Engineer: The target is a bacterial protein annotated as "Pathogenicity locus", possibly one domain of it: MTTESRSADRALRSLQSLPGIGPSLAADLARLGFREPEDLAGQDGLTLFRMLEAHTGLRQDPLVLDAFRCACHSASSLEHDKELIKPWVWARTRPSRMELALM

The starting binder is an antibody Fv: VH: QVKLVQSGAEVKKPGASVKVSCKASGYSFTRYPIAWVRQAPGQGLEWIGEILYLVDWTNYAQKFQGRATMTADTSTSTVYMELSSLRSEDTAVYYCARLATPAIKDAVWGQGTTVTVSS VL: DIQMTQSPSSLSASVGDRVTITCQASQDISKLLNWYQQKPGKAPKLLIYYASNLASGVPSRFSGSGSGTDYTFTISSLQPEDIATYYCQQYFKRPLTFGGGTKVEIK

In silico complex, binder last:
Amino acid sequence: MTTESRSADRALRSLQSLPGIGPSLAADLARLGFREPEDLAGQDGLTLFRMLEAHTGLRQDPLVLDAFRCACHSASSLEHDKELIKPWVWARTRPSRMELALM
Amino acid sequence: QVKLVQSGAEVKKPGASVKVSCKASGYSFTRYPIAWVRQAPGQGLEWIGEILYLVDWTNYAQKFQGRATMTADTSTSTVYMELSSLRSEDTAVYYCARLATPAIKDAVWGQGTTVTVSS
Amino acid sequence: DIQMTQSPSSLSASVGDRVTITCQASQDISKLLNWYQQKPGKAPKLLIYYASNLASGVPSRFSGSGSGTDYTFTISSLQPEDIATYYCQQYFKRPLTFGGGTKVEIK
């Protein structure tokens, strides 16, 4: 395993440290250019979700929006409300599919 | 310092293949998409595709599907783009680039590789 | 595919003039748009990313704005070294696509 290959493995595992980000979503974030948790600081989870839908050409599960919003919040602060590091909590303020379509 | 250094100019006959190399230094290239962009003489910029080693992923513009192949060699920090079944219309300068994204707030371009396809 | 329509294709202006170049995307690209400068024989150089952010080391006379489908690139006071071709490029959706370019010349 080369030095570059080990670096790639660490980067992908590092992304999975974000709440709601499993192996599949970590790979998606990498394809969109977000290689490590710090890259999500200051980013908007809705924008990431729209990029992913455009990138894949497929509607994504609304739970992915919740995960992206949670991950961006978690990446933006060292201290977190223990509820806001739970991806499913973000469903309470999730835009409807109709609202997403108008955007 | 981040650099992308490409292989030298190529002259090819129609029907041949060309393989251009792009050596990355100063950063961990396997975590970034590397794009290939070409520019025919006097023309604009055309995205060919990209490779991301991290997730073993390549993506080609439809125009180049079946003709372009991108690979990476992590031991040499080098990305390759091979274009087959060359035609005179493939005459161009070929660039590798790490393009900007919301998280990647700069861009790094190779110096370009001139590929000339003539009889 | 997202088509980027860039206008004008060429322009000629005097030193000190304000220059404006536009790009229109065929769909909303959420400000995921770069502007590049390319001088003859050279690779493109990033000037603006995310529609309006100035890249490191780029003079403040360059600026960008816009949202949705409509984007604008401005040189506030054209200088002789700004003779180049300028390209917009969206990075919202694959394949990544460029505008057709705007060649800027001095009168």

Where does it sit?

Analyst: On a largely helical surface. With each chain numbered sequentially, VH covers the target's A8, A11, L12 and the stretch from A27 to D39, while VL meets the helix carrying R50, M51 and A54. All structures and binding outcomes here are computed, not measured. Each trial is compared with the parent, the best design so far.

Engineer: The first trial is VH R31K, in CDR-H1. How well does it bind?

Analyst: Probably better than before. The arginine lies against the target's S7 and A11 and forms a salt bridge with E36. Lysine keeps A11, gives up the others and reaches R35. In CDR-H3, T101 gains the target's G33 and P102 gains M51, though VH V55 loses target R31. The slimmer side chain may let the loops settle more favorably, outweighing the salt bridge. It carries forward.

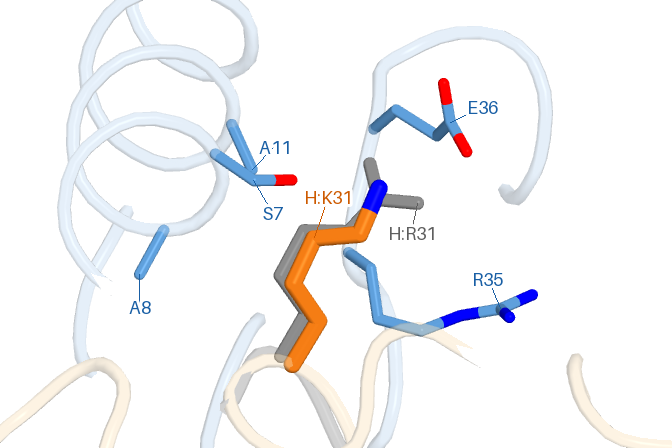
VH R31K near the target's S7, A11, R35 and E36, with the old side chain gray, the new one orange and target residues blue. Only one of the repeated predictions is pictured each time, with dashes for its possible hydrogen bonds; the text follows the consensus of the predictions, so the two can differ.

Engineer: Is the VH P102F version, changed in CDR-H3, a better binder than the parent?

Analyst: No, it is predicted to be poorer. Proline rests on the target's F34 and M51, with a backbone hydrogen bond to Q43. Phenylalanine touches the same residues but loses that bond, while VH K31 slips off target A11 and VH T101 off G33. The larger ring probably displaces a loop that proline holds in shape.

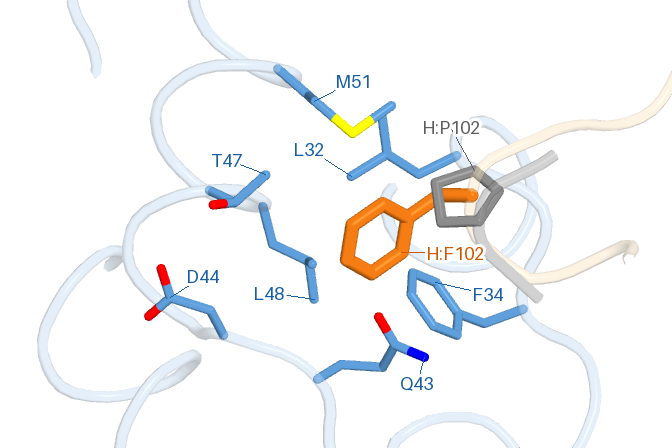
VH P102F among the target's F34, Q43, T47 and M51.

Engineer: True or false: with VH P33K, in CDR-H1, it no longer binds as well as the parent.

Analyst: False; it is predicted to bind better. This proline has no steady contact with the target, whereas lysine donates a hydrogen bond to the backbone of target R31. VL R94 also comes to rest on the target's H55. Lysine's reach seems to put an idle position to use, and it joins the parent.

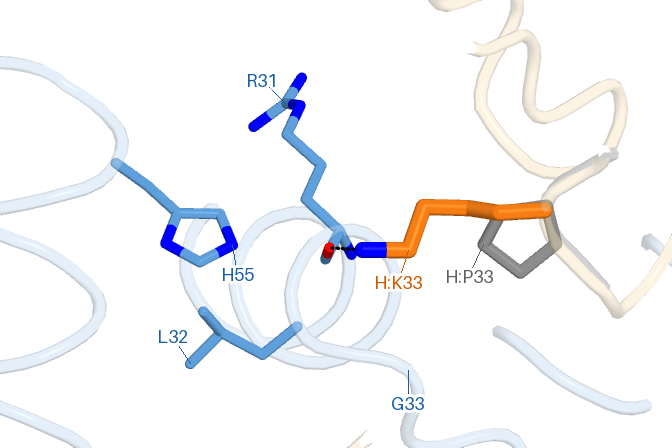
VH P33K beside the target's R31, L32, G33 and H55.

Engineer: Could VL D28I, in CDR-L1, weaken the interaction?

Analyst: Unlikely; predicted binding stays similar. Aspartate's salt bridge with the target's R50 gives way to an isoleucine that only grazes M103. The charge pair may be worth little because water competes for it. With no gain, the parent keeps D28.

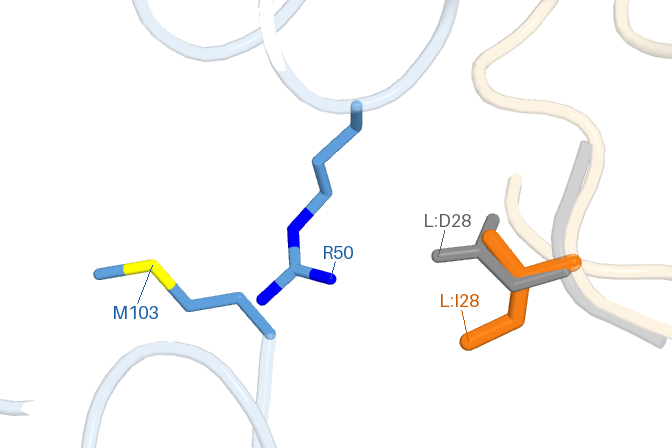
VL D28I with the target's R50 and M103.

Engineer: After VH A103M, in CDR-H3, how well does it bind?

Analyst: Probably far less well. Alanine nestles against the target's F34 and D39, and with methionine no reliable bound arrangement emerges. There are no new contacts to interpret, but I infer that the space suits a methyl group and little more.

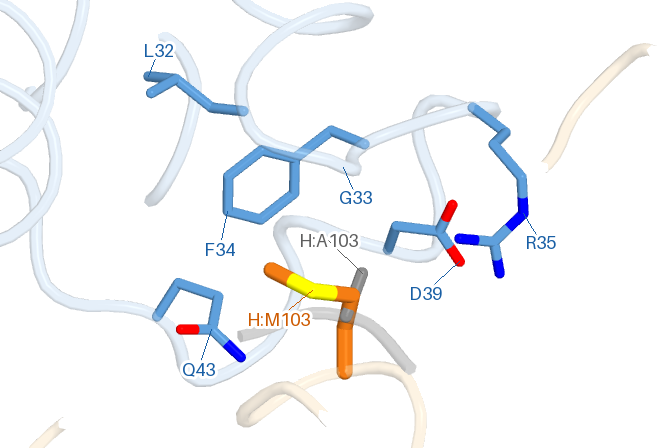
VH A103M near the target's F34, R35, D39 and Q43.

Engineer: Does VH T30G, in CDR-H1, make a better binder than the parent?

Analyst: No, a much poorer one in the predictions. Threonine leans on the target's E4 and hydrogen bonds to its backbone; the glycine variant cannot be placed with confidence. Glycine also makes a backbone more flexible, so the cost may lie in loop shape more than in the lost contact.

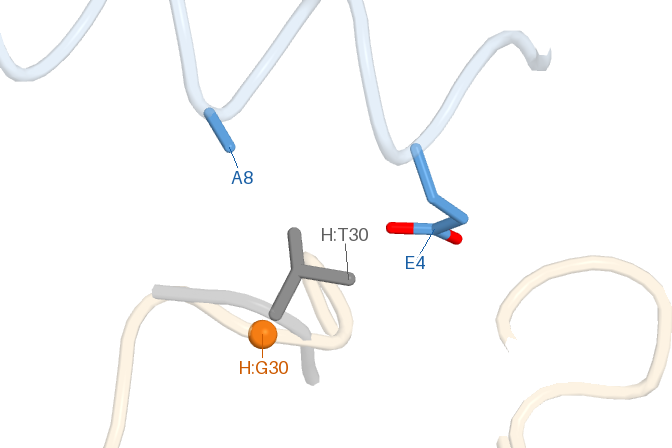
VH T30G, laid onto the parent's pose, with the target's E4 and A8.

Engineer: True or false: VH Y32S, in the same loop, leaves it binding less well than the parent.

Analyst: True, and the predicted loss is large. Tyrosine both lies against the target's R35 and hydrogen bonds to it, while the serine variant has no dependable pose. An aromatic ring offers arginine a broad surface, and serine is probably too short to replace either interaction.

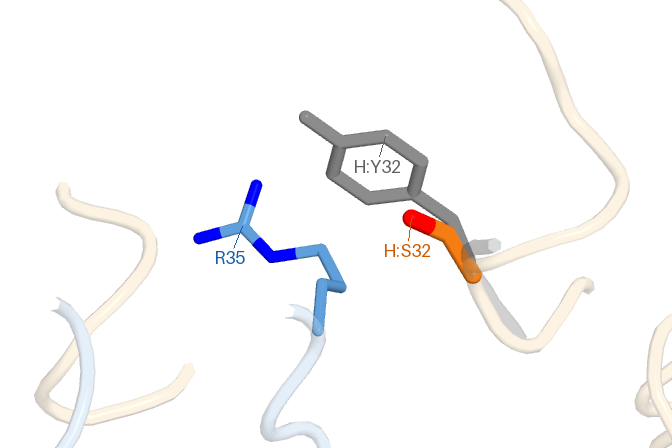
VH Y32S, laid onto the parent's pose, beside the target's R35.

Engineer: Could VH T30K + VL F92D, in CDR-H1 and CDR-L3, weaken the interaction?

Analyst: Yes, they likely weaken it severely. In the parent, VH T30 holds the target's E4, and VL F92 spreads over R50, M51 and A54, with a backbone hydrogen bond to H55. The variant's placement is uncertain. Aspartate would be a poor cover for that largely nonpolar patch, but the blame cannot be divided between the substitutions.

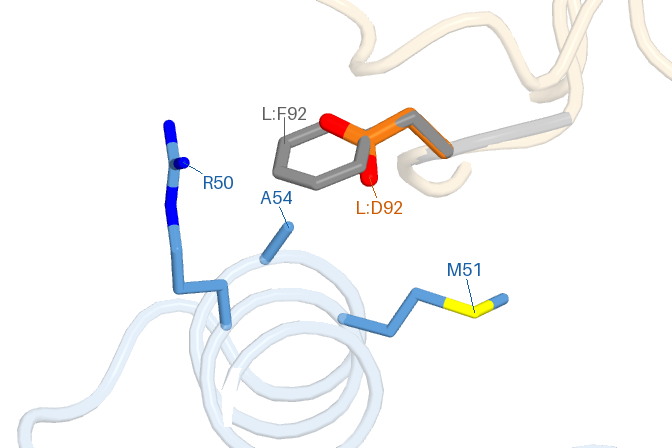
VL F92D, laid onto the parent's pose, against the target's R50, M51 and A54.

Engineer: How well does it bind after VL L32W, in CDR-L1?

Analyst: Probably much less well. Leucine sits on the target's M51; tryptophan keeps that contact and adds T47. The contacts alone don't explain the drop. The bulky ring may strain the surrounding fit, so touching more of the target is no guarantee of improvement.

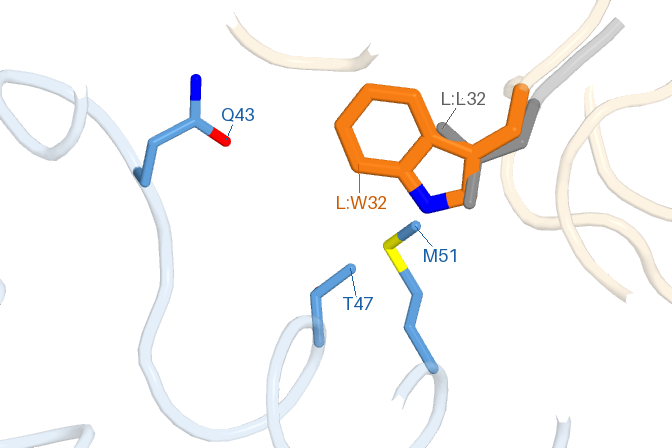
VL L32W near the target's Q43, T47 and M51.

Engineer: Is the VH V55N version, changed in CDR-H2, better than the parent?

Analyst: No, it is predicted to be far poorer, with no convincing pose. Valine fits against the target's L12 and A27. Asparagine's amide needs hydrogen-bond partners, which those hydrocarbon side chains cannot supply, so polarity is the likely problem.

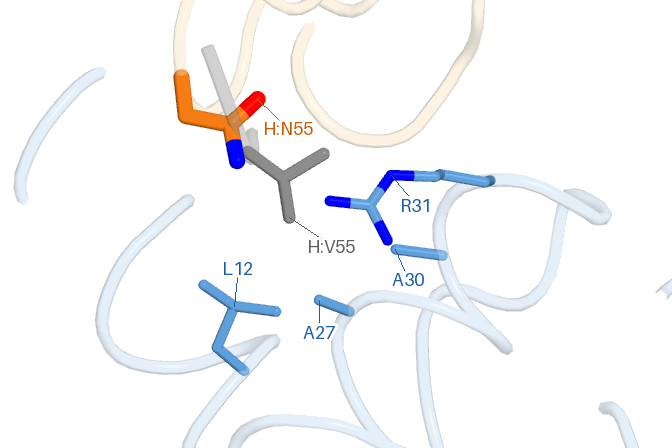
VH V55N, laid onto the parent's pose, near the target's L12, A27, A30 and R31.

Engineer: True or false: with VH S28N + L54M, in CDR-H1 and CDR-H2, binding falls below the parent's.

Analyst: True; it is expected to fall far below. Serine hydrogen bonds to the target's E4, and leucine fills a nonpolar patch formed by A8, L12 and A30. Together the replacements leave the pose unresolved. Flexible methionine may fit less snugly than branched leucine, but neither substitution is isolated.

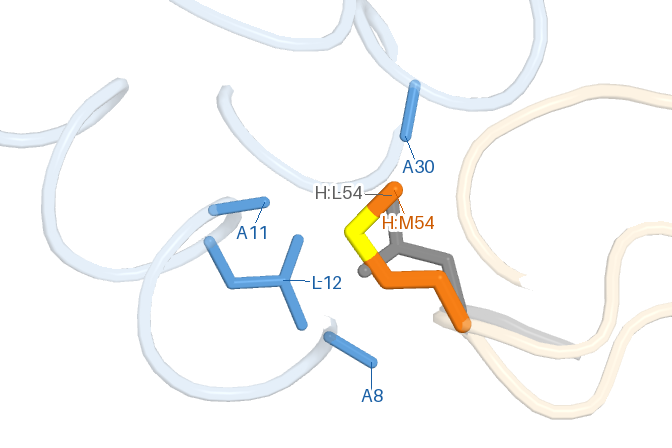
VH L54M, laid onto the parent's pose, among the target's A8, A11, L12 and A30.

Engineer: Might VH T30R + K31F, neighbors in CDR-H1, weaken the interaction?

Analyst: Yes, the predicted weakening is large. The parent's threonine engages the target's E4, and its lysine lies along A11 and R35. No trustworthy complex emerges with arginine and phenylalanine. Their bulk could crowd the loop against the target, though either might be responsible.

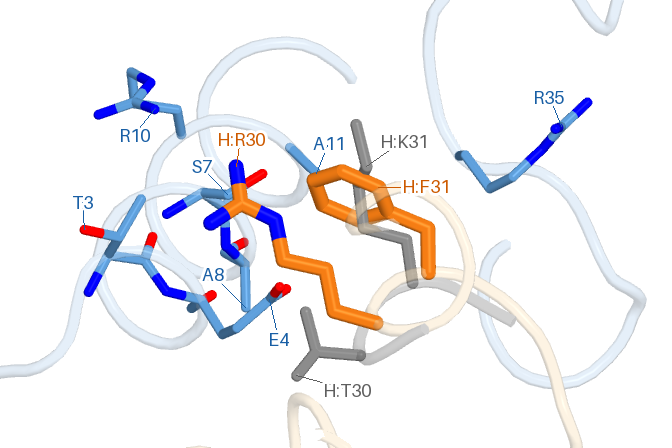
VH T30R + K31F, laid onto the parent's pose, near the target's E4, S7, A11 and R35.

Engineer: After VH A103R + VL D28S, in CDR-H3 and CDR-L1, how well does it bind?

Analyst: Probably far less well, and its position on the target is unclear. The substitutions remove the alanine beside the target's F34 and D39 and the aspartate paired with R50. Arginine is my main suspect despite the acidic D39 nearby, since methionine there is also damaging and isoleucine at VL 28 is tolerated. That remains an inference.

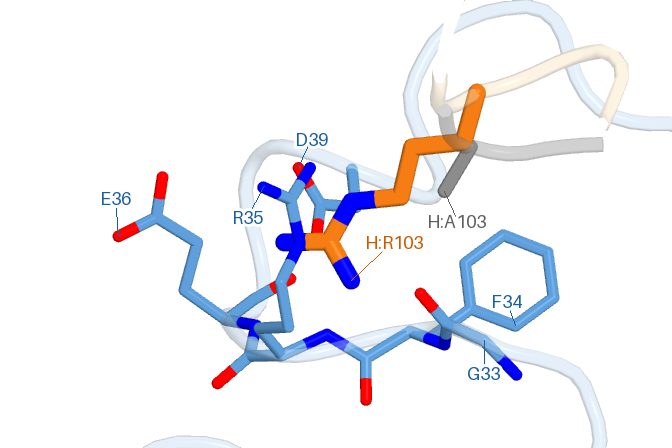
VH A103R, laid onto the parent's pose, near the target's F34, R35, E36 and D39.

Engineer: Is VH S28D + VL R94L, in CDR-H1 and CDR-L3, a better binder than the parent?

Analyst: Yes, it is the better predicted binder. VL R94 touches and hydrogen bonds to the target's H55; leucine keeps only the packing. VH S28 hydrogen bonds to target E4, whereas aspartate has no lasting contact. VH T30 also loses its bond to the E4 backbone, and VH K31 leaves target A11.

These losses don't explain the gain, though they suggest the hydrogen bonds to E4 are dispensable. Less positive charge may suit this arginine-rich site, but neither substitution can take sole credit. Both carry forward.

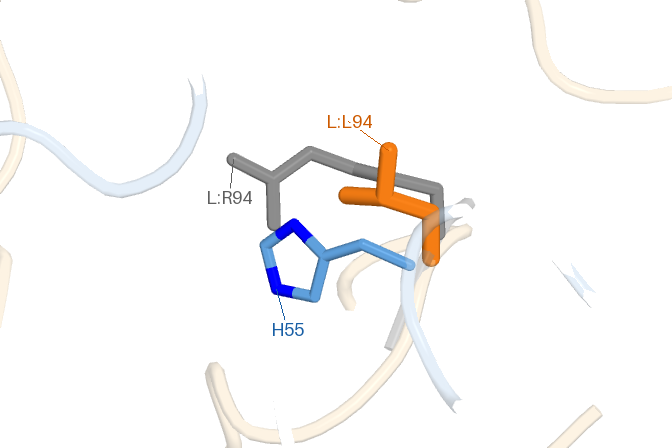
VL R94L beside the target's H55.

Engineer: True or false: with VH V55I + I104V, in CDR-H2 and CDR-H3, it no longer binds as well as the parent.

Analyst: False; it is predicted to bind about as well. Isoleucine at VH 55 keeps the target's L12 and A27 and adds R31. At VH 104, isoleucine rests on target R35, while the shorter valine just brushes G33 and R35. VH K31 regains target A11. The changes could be individually neutral or could cancel, and the parent stays.

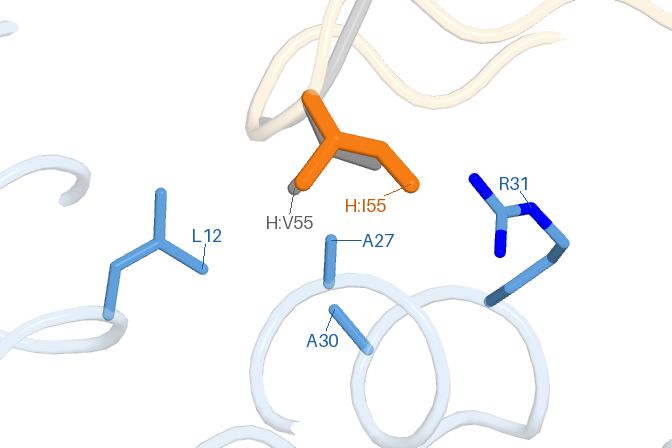
VH V55I near the target's L12, A27, A30 and R31.

Engineer: Could VH K33P, restoring the original CDR-H1 residue, weaken the interaction?

Analyst: Yes, it likely does. Lysine now lies against target R31 as well as bonding to its backbone. Proline has no hydrogen-bond donor and scarcely reaches that residue. This agrees with the earlier gain from lysine, which stays.

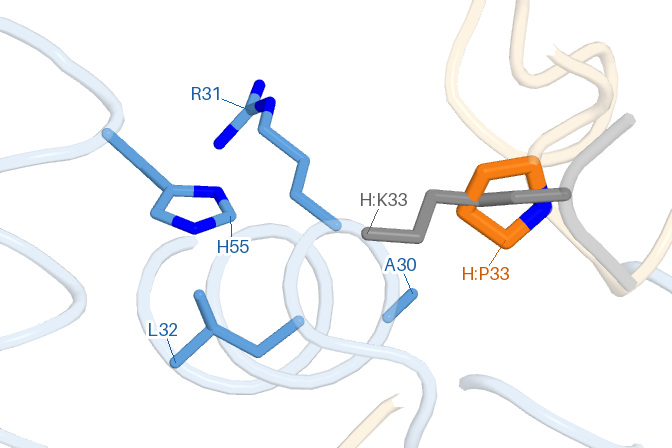
VH K33P with the target's A30, R31, L32 and H55.

Engineer: How well does it bind with VH I104V alone?

Analyst: Probably about as well as before. Isoleucine's packing on the target's R35 again dwindles to a light touch on G33 and R35. The extra carbon apparently contributes little, and the parent is unchanged.

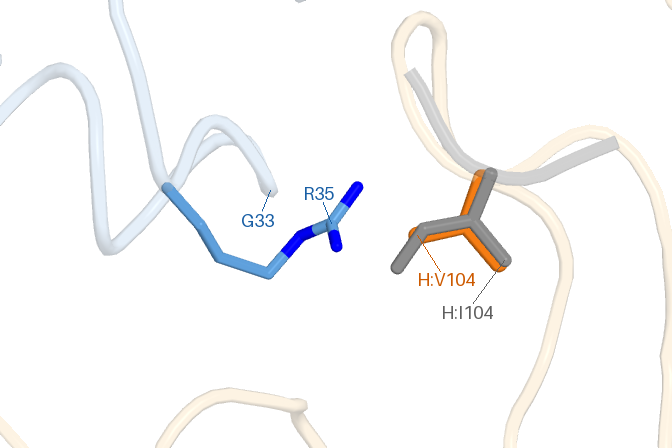
VH I104V beside the target's G33 and R35.

Engineer: And is VH V55I alone better than the parent?

Analyst: No, they are predicted to be on par. Isoleucine retains valine's contacts with the target's L12 and A27 and reaches R31, without evident benefit. Set beside asparagine, this suggests nonpolar character matters more here than exact size. Valine stays.

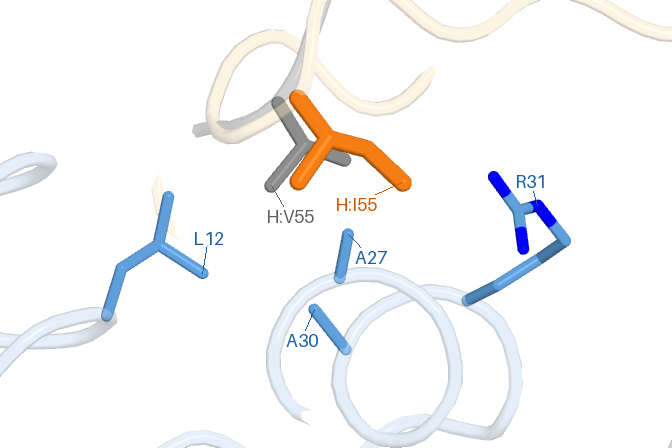
VH V55I among the target's L12, A27, A30 and R31.

Engineer: Which design comes out best overall?

Analyst: The one with VH S28D + R31K + P33K and VL R94L. It is predicted to bind far better than the start, with a confidently modelled interface: VH: QVKLVQSGAEVKKPGASVKVSCKASGYDFTKYKIAWVRQAPGQGLEWIGEILYLVDWTNYAQKFQGRATMTADTSTSTVYMELSSLRSEDTAVYYCARLATPAIKDAVWGQGTTVTVSS VL: DIQMTQSPSSLSASVGDRVTITCQASQDISKLLNWYQQKPGKAPKLLIYYASNLASGVPSRFSGSGSGTDYTFTISSLQPEDIATYYCQQYFKLPLTFGGGTKVEIK

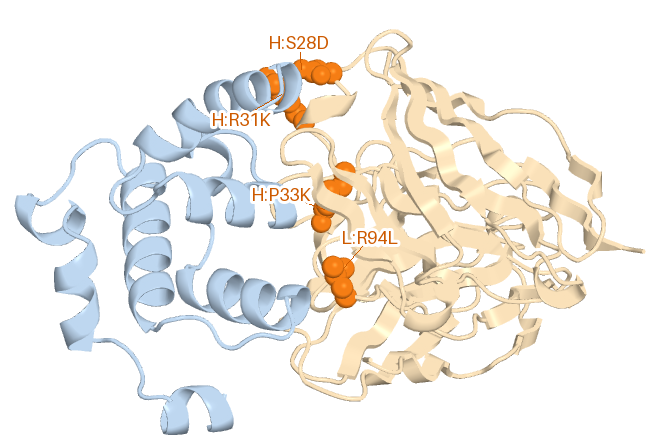
The whole final complex, with the target pale blue, the binder pale orange and the side chains that differ from the start as orange spheres.

Engineer: What does this target want from a binder?

Analyst: The predictions favor close-fitting nonpolar side chains with well-placed hydrogen bonds. In CDR-H1, they favor lysine at VH 31 and tyrosine at 32 against the target's R35, and lysine at 33 reaching the backbone of target R31. In CDR-H2, VH 55 suits valine or isoleucine against the target's L12 and A27. Beside the target's F34, CDR-H3 does best with compact P102 and A103, while VH 104 accepts isoleucine or valine.

VL favors leucine over tryptophan at 32, on the target's M51. VL F92 over that same helix and VH L54 on the target's A8 and L12 look worth keeping, as does the combination of VH D28 and VL L94, though all that evidence comes from paired substitutions. The salt bridges to target E36 and R50 appear optional.

The predictions argue against added bulk at VH 102, VH 103 or VL 32, a polar residue at VH 55, a small one at VH 32, and glycine in place of VH T30.